# Nanobody mutants against MihF

The target is the integration host factor MihF from Nocardioidaceae.

Target sequence: MTSQLGRVRARAKEEERRRQLLRRARLTEMLVIKALNALAQRGRGRRADVVAGEALRDLIGVEGVGLKEAVRLCRGEVDVAEFKRLSALGCPQSALTSTESDPKRP

Starting nanobody, numbered sequentially along the chain: QVQLVETGGGLVQPGGSLKLSCAASGSILSMPVIGWYRQAPGKQRELVATMFGSGTTFSEDSVKGRFTISRDNAKNTVYLQMNSLKPEDTAVYYCNARGYFNRDNDYWGQGTQVTVSS

Predicted structure:
């Protein structure tokens, strides 16, 4: 196998990886838009807040998107505390467990 | 203890279909992020499809239009319908369930073999 064939295959594999990363970024962007639209409707009743919470959970559910990044992507519309509050609405507690548990005090 | 059990794998010809199931045994699995992954021999495990808590789904480009993820909450089961199967879909398929903020809810099944061969 010549080094030229190896270089061609390596370039093709890297381009496939780059395309996959771009598609995942597109998913994240779509979910950010969904979240921002839902956040614009919050405060109009519990149902609107539950919809916002669903959108925030979807966003943080993307592989590799952590809480700080998800809040940053929301462009100042929510802080960490509000993100967590909304994300808990209409969601069973077990799906959200323990990320913010403090160490027990005696 | 929560365990995820995949079923439905098997040998199928190209162009064929299979439906995989991922059922929780033990504790009740609540509305987590559900992913189907696959791993071919000598390759790293890759995400195939995701179902988010809202019901929004995402499929990787290589399976888009061919694989559909769905769930039956009453049975605590998630499905992967695989159509128009190709030899490159040959892999062990795993389901994964995880929470949003806490890795303590990150569960994996043992996998089910899917083989697409003439």
């Amino acid at each position: 196998m010549t080094s030229q064939l190896g270089r061609v295959r390596a370039r093709a594999k890297e381009e496939e990886r780059r395309r996959q990363l771009l598609r995942r970024a597109r998913l994240t962007e779509m979910l950010v838009i969904k979240a921002l639209n839902a956040l614009a409707q919050r405060g109009r009743g519990r149902r609107a807040d539950v919809v916002a919470g669903e959108a925030l959970r979807d966003l943080i559910g993307v592989e590799g998107v952590g809480l700080k990044e998800a809040v940053r992507l929301c462009r100042g519309e929510v802080d960490v505390a509000e993100f967590k509050r909304l994300s808990a609405l209409g969601c069973p507690q077990s799906a959200l467990t323990s990320t913010e548990s403090d160490p027990k005090r005696p | 203890q929560v365990q995820l059990v995949e079923t439905g794998g098997g040998l199928v010809q190209p162009g064929g279909s299979l439906k995989l199931s991922c059922a929780a045994s033990g504790s009740i699995l609540s509305m987590p992020v559900i992913g189907w992954y696959r791993q071919a021999p000598g390759k790293q495990r890759e995400l195939v499809a995701t179902m988010f808590g809202s019901g929004t789904t995402f499929s990787e480009d290589s399976v888009k239009g061919r694989f559909t993820i769905s769930r039956d909450n009453a049975k605590n089961t998630v499905y992967l319908q695989m159509n128009s199967l190709k030899p490159e879909d040959t892999a062990v398929y795993y389901c994964n369930a995880r929470g949003y903020f806490n890795r303590d809810n990150d569960y994996w099944g043992q996998g089910t073999q899917v083989t697409v061969s003439s």

All structures and binding outcomes here are computed predictions, not measurements.

## Serine 30 to threonine, phenylalanine 58 to methionine

Changing serine 30 to threonine and phenylalanine 58 to methionine neither helps nor hurts predicted binding. In CDR1, Thr30 grazes target Ser94 and Ala95 as serine does, and also brushes Pro92. In CDR2, Met58 takes over the ring's contact with target Leu27. Although the pose shifts, the starting design remains the reference.

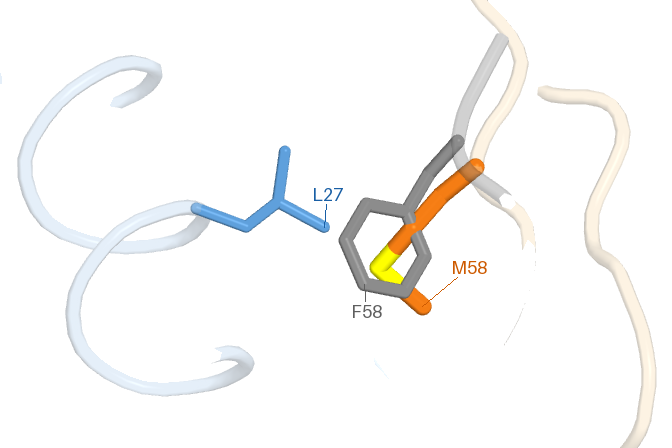
Phenylalanine 58 to methionine beside target Leu27, with the old side chain gray, the new one orange and the target blue. Only one of the repeated predictions is pictured each time, with dashes for its possible hydrogen bonds; the discussion ignores those that don't recur across predictions.

## Phenylalanine 52 to proline, glycine 99 to proline

The form with phenylalanine 52 to proline and glycine 99 to proline is predicted to perform worse than the reference. Binder Phe52 rests against target Leu27, Asp58, Gly61 and Val62, while Gly99 only skims target Ala95. The mutant cannot be placed reliably, so the lost ring and the stiffer loops are both possible causes.

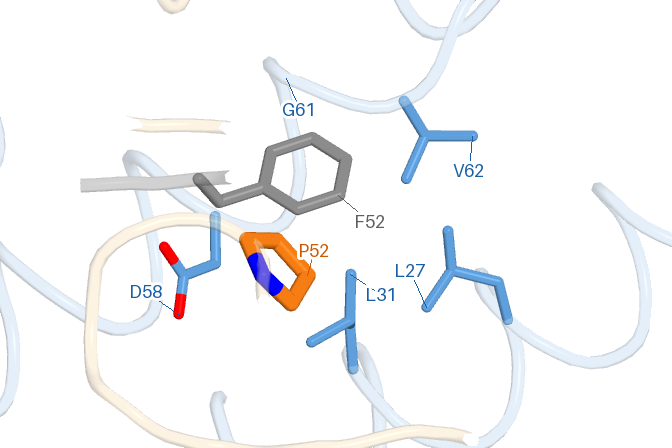
Phenylalanine 52 to proline among target Leu27, Asp58, Gly61 and Val62.

## Phenylalanine 101 to tyrosine

Relative to the reference, the phenylalanine 101 to tyrosine mutant is expected to bind about the same. This CDR3 ring keeps target Ile60 and Leu96 and trades Thr99 for Leu67, apparently an even exchange.

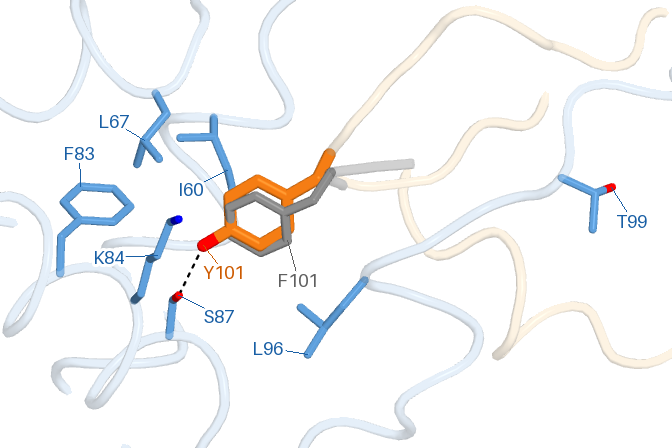
Phenylalanine 101 to tyrosine near target Ile60, Leu67, Leu96 and Thr99.

## Phenylalanine 52 to methionine, serine 54 to phenylalanine

Placed in the reference, phenylalanine 52 to methionine and serine 54 to phenylalanine shift predicted binding sharply for the worse. Binder Ser54 hydrogen-bonds to target Asp58 through both backbone and hydroxyl. The mutant lacks that hydroxyl and the Phe52 ring, and yields no dependable pose; either change could be responsible.

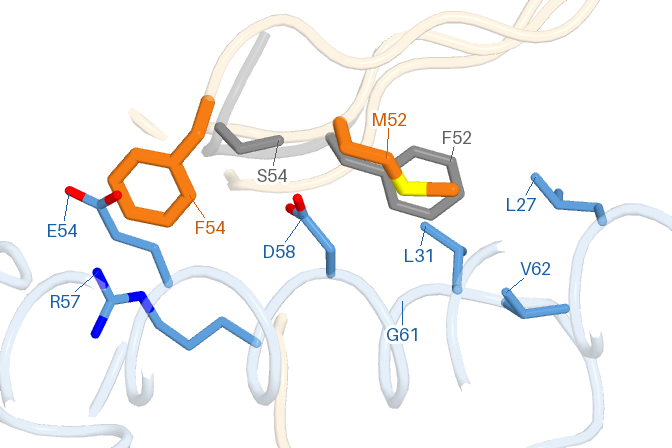
Phenylalanine 52 to methionine and serine 54 to phenylalanine near target Leu27, Glu54 and Asp58.

## Tyrosine 100 to glutamate

Built from the reference, the tyrosine 100 to glutamate mutant is the weaker predicted binder. Binder Tyr100 lies against target Arg57, Ile60 and Ala95, with a backbone hydrogen bond to Ala95. Glu100 keeps only Arg57, and its new salt bridge there seems not to repay the losses.

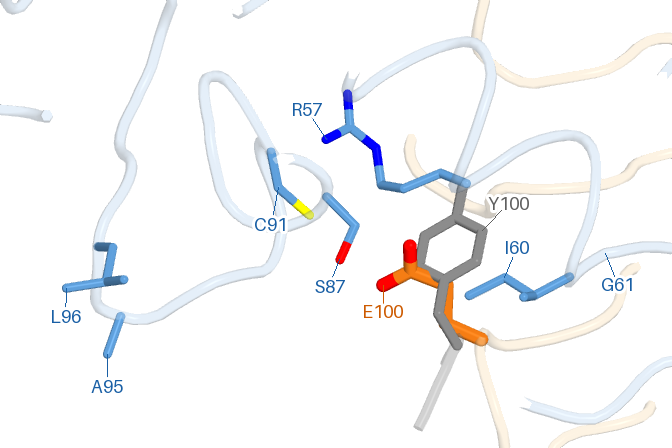
Tyrosine 100 to glutamate beside target Arg57, Ile60 and Ala95.

## Methionine 31 to leucine

The computed verdict on methionine 31 to leucine is essentially unchanged binding. Neither side chain makes lasting contact with the target, which likely explains the tolerance.

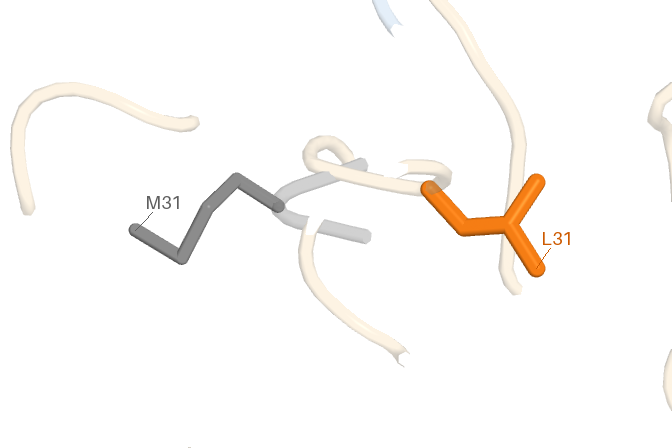
Methionine 31 to leucine, with the old binder laid onto the new pose and no target residue close enough to draw.

## Serine 54 to proline

Changing serine 54 to proline badly hurts predicted binding. Proline has neither a hydroxyl nor a backbone NH to offer target Asp58. Losing those hydrogen bonds is a plausible cause, though there is no trustworthy pose to confirm it.

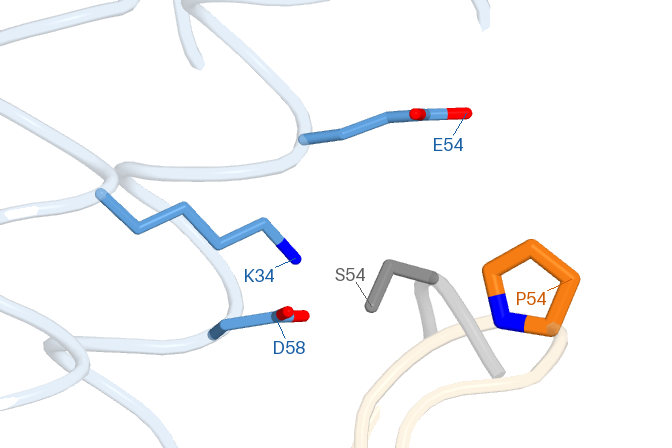
Serine 54 to proline, laid onto the earlier pose near target Lys34, Glu54 and Asp58.

## Serine 30 to phenylalanine, phenylalanine 52 to glycine

The form with serine 30 to phenylalanine and phenylalanine 52 to glycine performs far worse than the reference in prediction. Its placement is uncertain. Glycine would leave the patch around target Leu27 and Val62 uncovered, but new bulk at binder position 30 may also contribute.

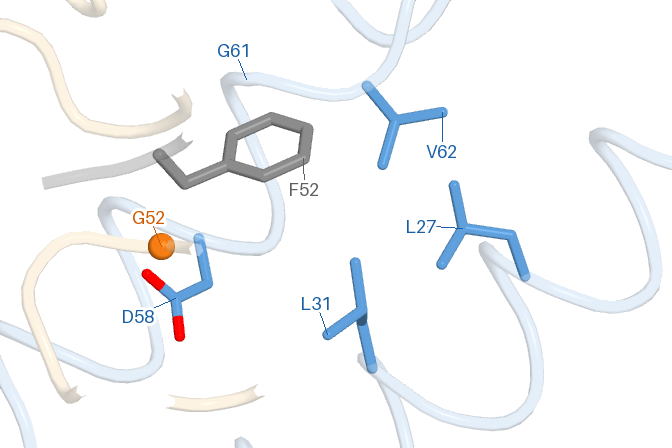
Phenylalanine 52 to glycine among target Leu27, Asp58, Gly61 and Val62.

## Phenylalanine 58 to tryptophan

Relative to the reference, the phenylalanine 58 to tryptophan mutant is predicted to bind about equally. The larger ring keeps target Leu27 and reaches Arg23, with no evident benefit.

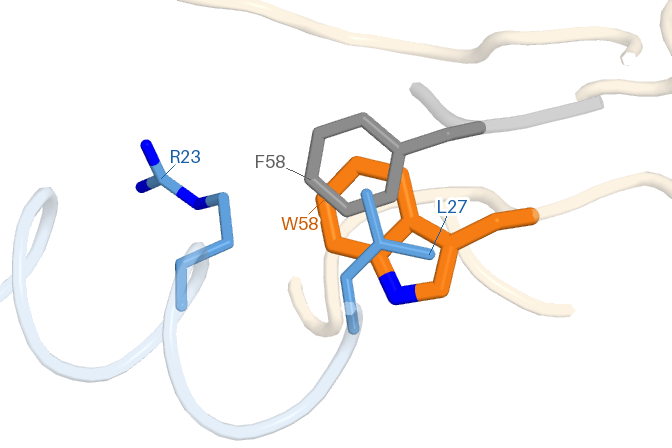
Phenylalanine 58 to tryptophan beside target Arg23 and Leu27.

## Phenylalanine 52 to tyrosine, phenylalanine 58 to valine

Placed in the reference, phenylalanine 52 to tyrosine and phenylalanine 58 to valine shift modelled binding very unfavorably. Both original rings touch target Leu27. A hydroxyl may suit that largely nonpolar patch poorly, or valine may be too short; without a settled pose, the cause stays open.

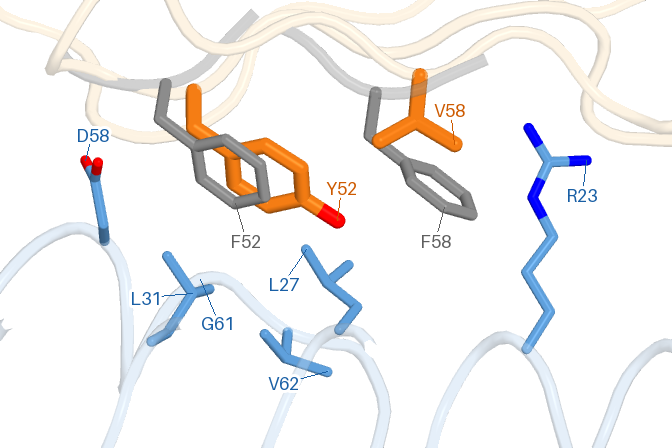
Phenylalanine 52 to tyrosine and phenylalanine 58 to valine around target Arg23, Leu27 and Val62.

## Glycine 53 to lysine

Built from the reference, the glycine 53 to lysine mutant is predicted to be the weaker binder. Like glycine, lysine only brushes target Asp58. The pose shifts and binder Ser54 loses its backbone hydrogen bond to that aspartate, suggesting a disturbance with nothing gained in return.

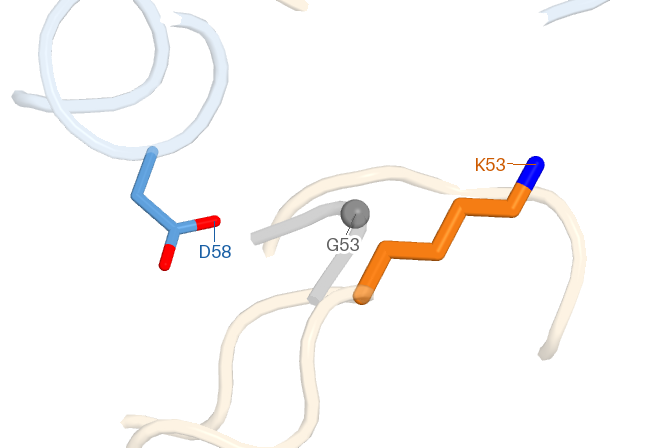
Glycine 53 to lysine beside target Asp58.

## Glycine 53 to alanine

The computed verdict on glycine 53 to alanine is reduced binding. Glycine's faint contact with target Asp58 does not explain this, and the mutant gives no reliable pose to inspect.

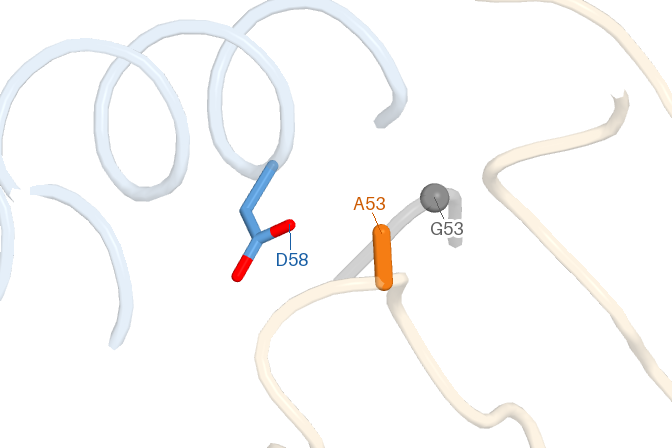
Glycine 53 to alanine beside target Asp58.

## Valine 33 to alanine

Changing valine 33 to alanine helps predicted binding. Both side chains sit against target Gly61, but the smaller one may let the binder settle closer. As the pose shifts, binder Pro32, Arg98 and Tyr100 gain packing against target Ile60, Gly61 and Cys91, respectively. This mutant becomes the reference.

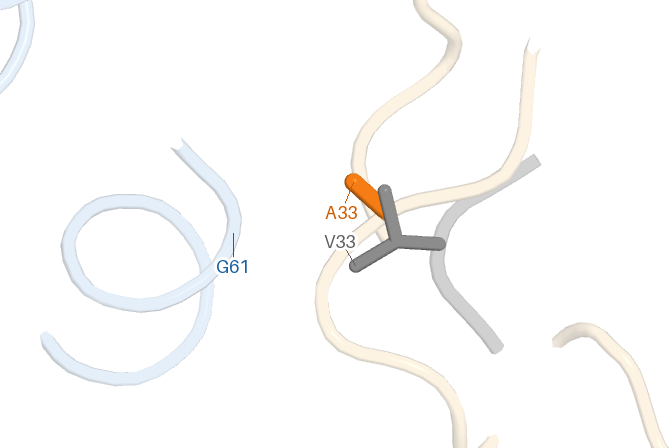
Valine 33 to alanine against target Gly61.

## Glycine 53 to tyrosine, tyrosine 100 to glycine

The form with glycine 53 to tyrosine and tyrosine 100 to glycine is predicted to outperform the reference. Binder Tyr53 lies along target Glu54 and Arg57, hydrogen-bonding to Asp58 through its backbone and to the Gly90 backbone through its hydroxyl. Binder Gly100 gives up packing against target Arg57, Ile60, Cys91 and Leu96, and merely skims Ile60 and Leu96.

In the shifted pose, binder Ser30 and Pro32 also engage target Arg57, so the new contacts may outweigh the lost ring. Both changes join Ala33 in the reference.

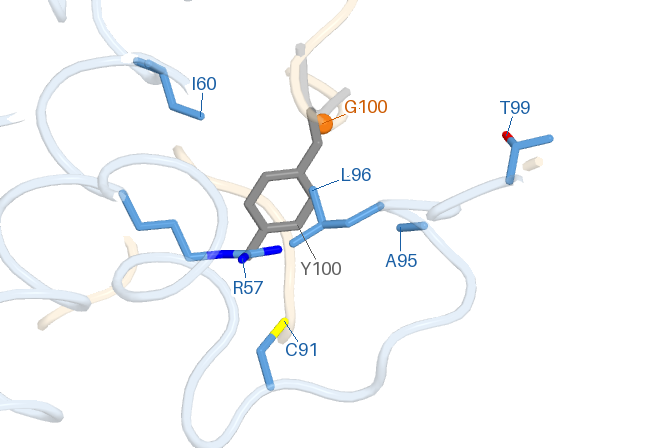
Tyrosine 100 to glycine near target Arg57, Ile60, Cys91 and Leu96.

## Tyrosine 53 to lysine, arginine 98 to proline

Relative to the reference, the mutant with tyrosine 53 to lysine and arginine 98 to proline is expected to bind worse. Binder Lys53 retains only a glancing contact with target Asp58. Pro98 loses arginine's hydrogen bond to the target Gly61 backbone and its packing against Gly61 and Glu63. The binder adopts a different pose, and the two effects cannot be separated.

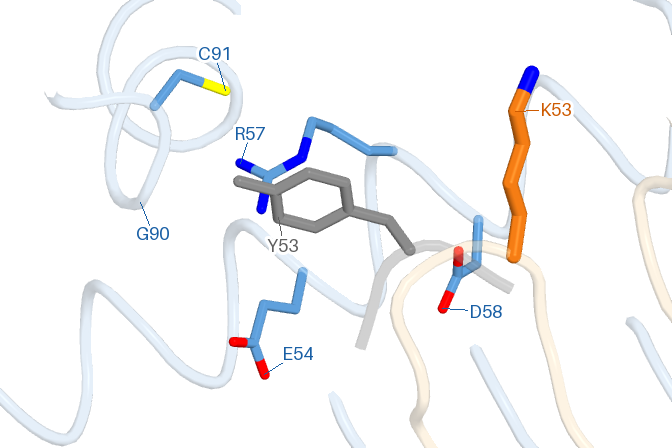
Tyrosine 53 to lysine near target Glu54, Arg57, Asp58 and Gly90.

## Tyrosine 53 to leucine

Placed in the reference, tyrosine 53 to leucine shifts predicted binding steeply downward. Leucine hardly reaches target Arg57 and Asp58 and lacks tyrosine's hydrogen bonds, while binder Ser30 and Pro32 lose their hold on target Arg57. This single change suggests that tyrosine's reach and hydroxyl supply something hydrophobic bulk alone cannot.

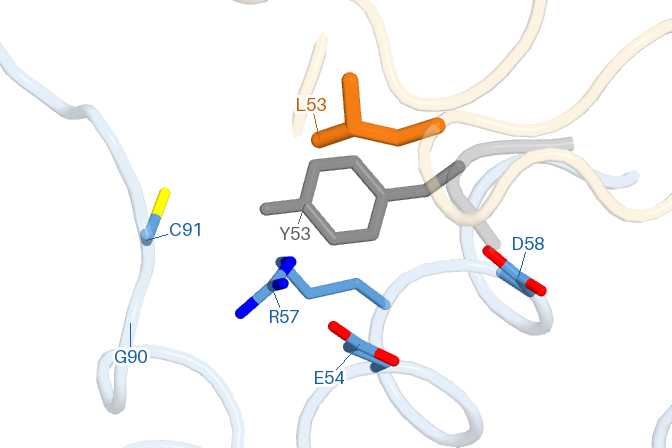
Tyrosine 53 to leucine near target Glu54, Arg57, Asp58 and Gly90.

## Serine 27 to isoleucine

Built from the reference, the serine 27 to isoleucine mutant is modelled as neither stronger nor weaker. Serine has no consistent partner, and isoleucine's new contact with target Pro92 appears to add little. The reference keeps Ser27.

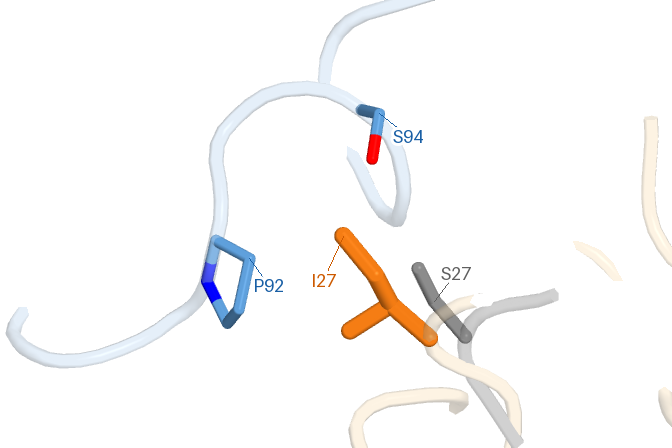
Serine 27 to isoleucine near target Pro92 and Ser94.

## Proline 32 to asparagine

The computed verdict on proline 32 to asparagine is improved binding. Asparagine preserves the packing against target Arg57 and Ile60, and its amide adds a hydrogen bond to Arg57, the likely source of the gain. Asn32 enters the reference.

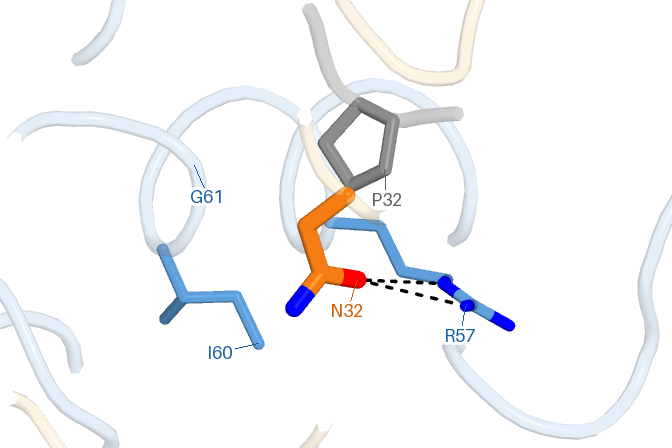
Proline 32 to asparagine beside target Arg57, Ile60 and Gly61.

## Serine 54 to lysine, phenylalanine 101 to valine

Changing serine 54 to lysine and phenylalanine 101 to valine greatly hurts predicted binding. Binder Lys54 keeps the backbone bond to target Asp58 and forms a salt bridge with target Glu54, but loses serine's side-chain hydrogen bonds to Lys34 and Asp58.

Binder Phe101 nestles among target Ile60, Leu67, Phe83, Lys84 and Ser87, with a backbone hydrogen bond to Leu67; in the shifted pose, valine keeps only Lys84. Either loss could account for the drop, and neither change is kept.

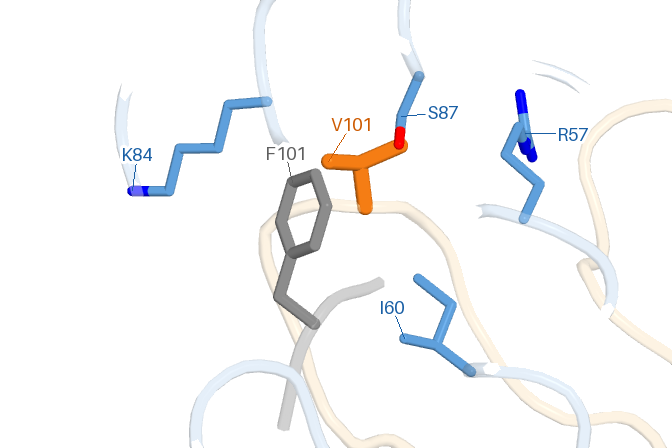
Phenylalanine 101 to valine near target Ile60, Lys84 and Ser87, with the old binder laid onto the new pose.

## The final design

The best design carries valine 33 to alanine, glycine 53 to tyrosine, tyrosine 100 to glycine and proline 32 to asparagine. It is predicted to bind far better than the start, with a confidently modelled interface.

Final sequence: QVQLVETGGGLVQPGGSLKLSCAASGSILSMNAIGWYRQAPGKQRELVATMFYSGTTFSEDSVKGRFTISRDNAKNTVYLQMNSLKPEDTAVYYCNARGGFNRDNDYWGQGTQVTVSS

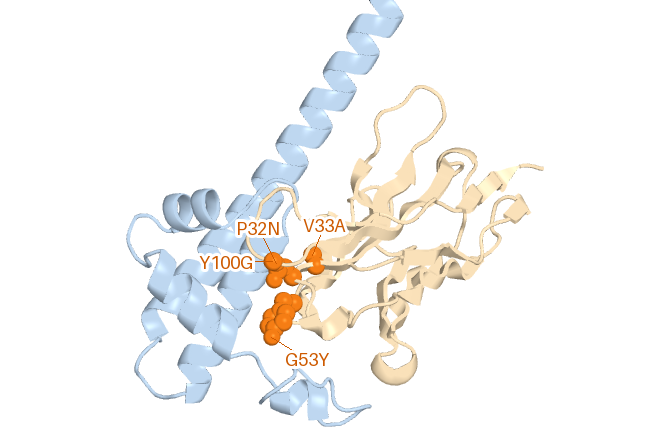
The final complex, with the target pale blue, the binder pale orange and side chains that differ from the start as orange spheres.

## What MihF wants from a binder

The predictions favor an interface centered on the target's helical stretch from Glu54 to Gly61. In CDR2, they favor a nonpolar ring at position 52 against target Leu27, Leu31 and Val62, tyrosine at 53 along target Glu54 and Arg57, and a small hydroxyl side chain at 54 bonding to target Lys34 and Asp58. In CDR1, they favor asparagine at 32 for target Arg57 and a small residue at 33 opposite target Gly61.

In CDR3, the favored design keeps Arg98 against target Gly61 and Glu63, and an aromatic ring at 101 near target Ile60 and Leu67. Evidence for needing these, and Phe52, comes from paired changes. Gly100 is likewise never tested alone.

Binder positions 27 and 31 tolerate the changes tried, and 58 accepts large hydrophobic residues. The predictions disfavor replacing binder Phe52 or Ser54, placing alanine, lysine or leucine at 53, and trading established packing or hydrogen bonds for a new salt bridge.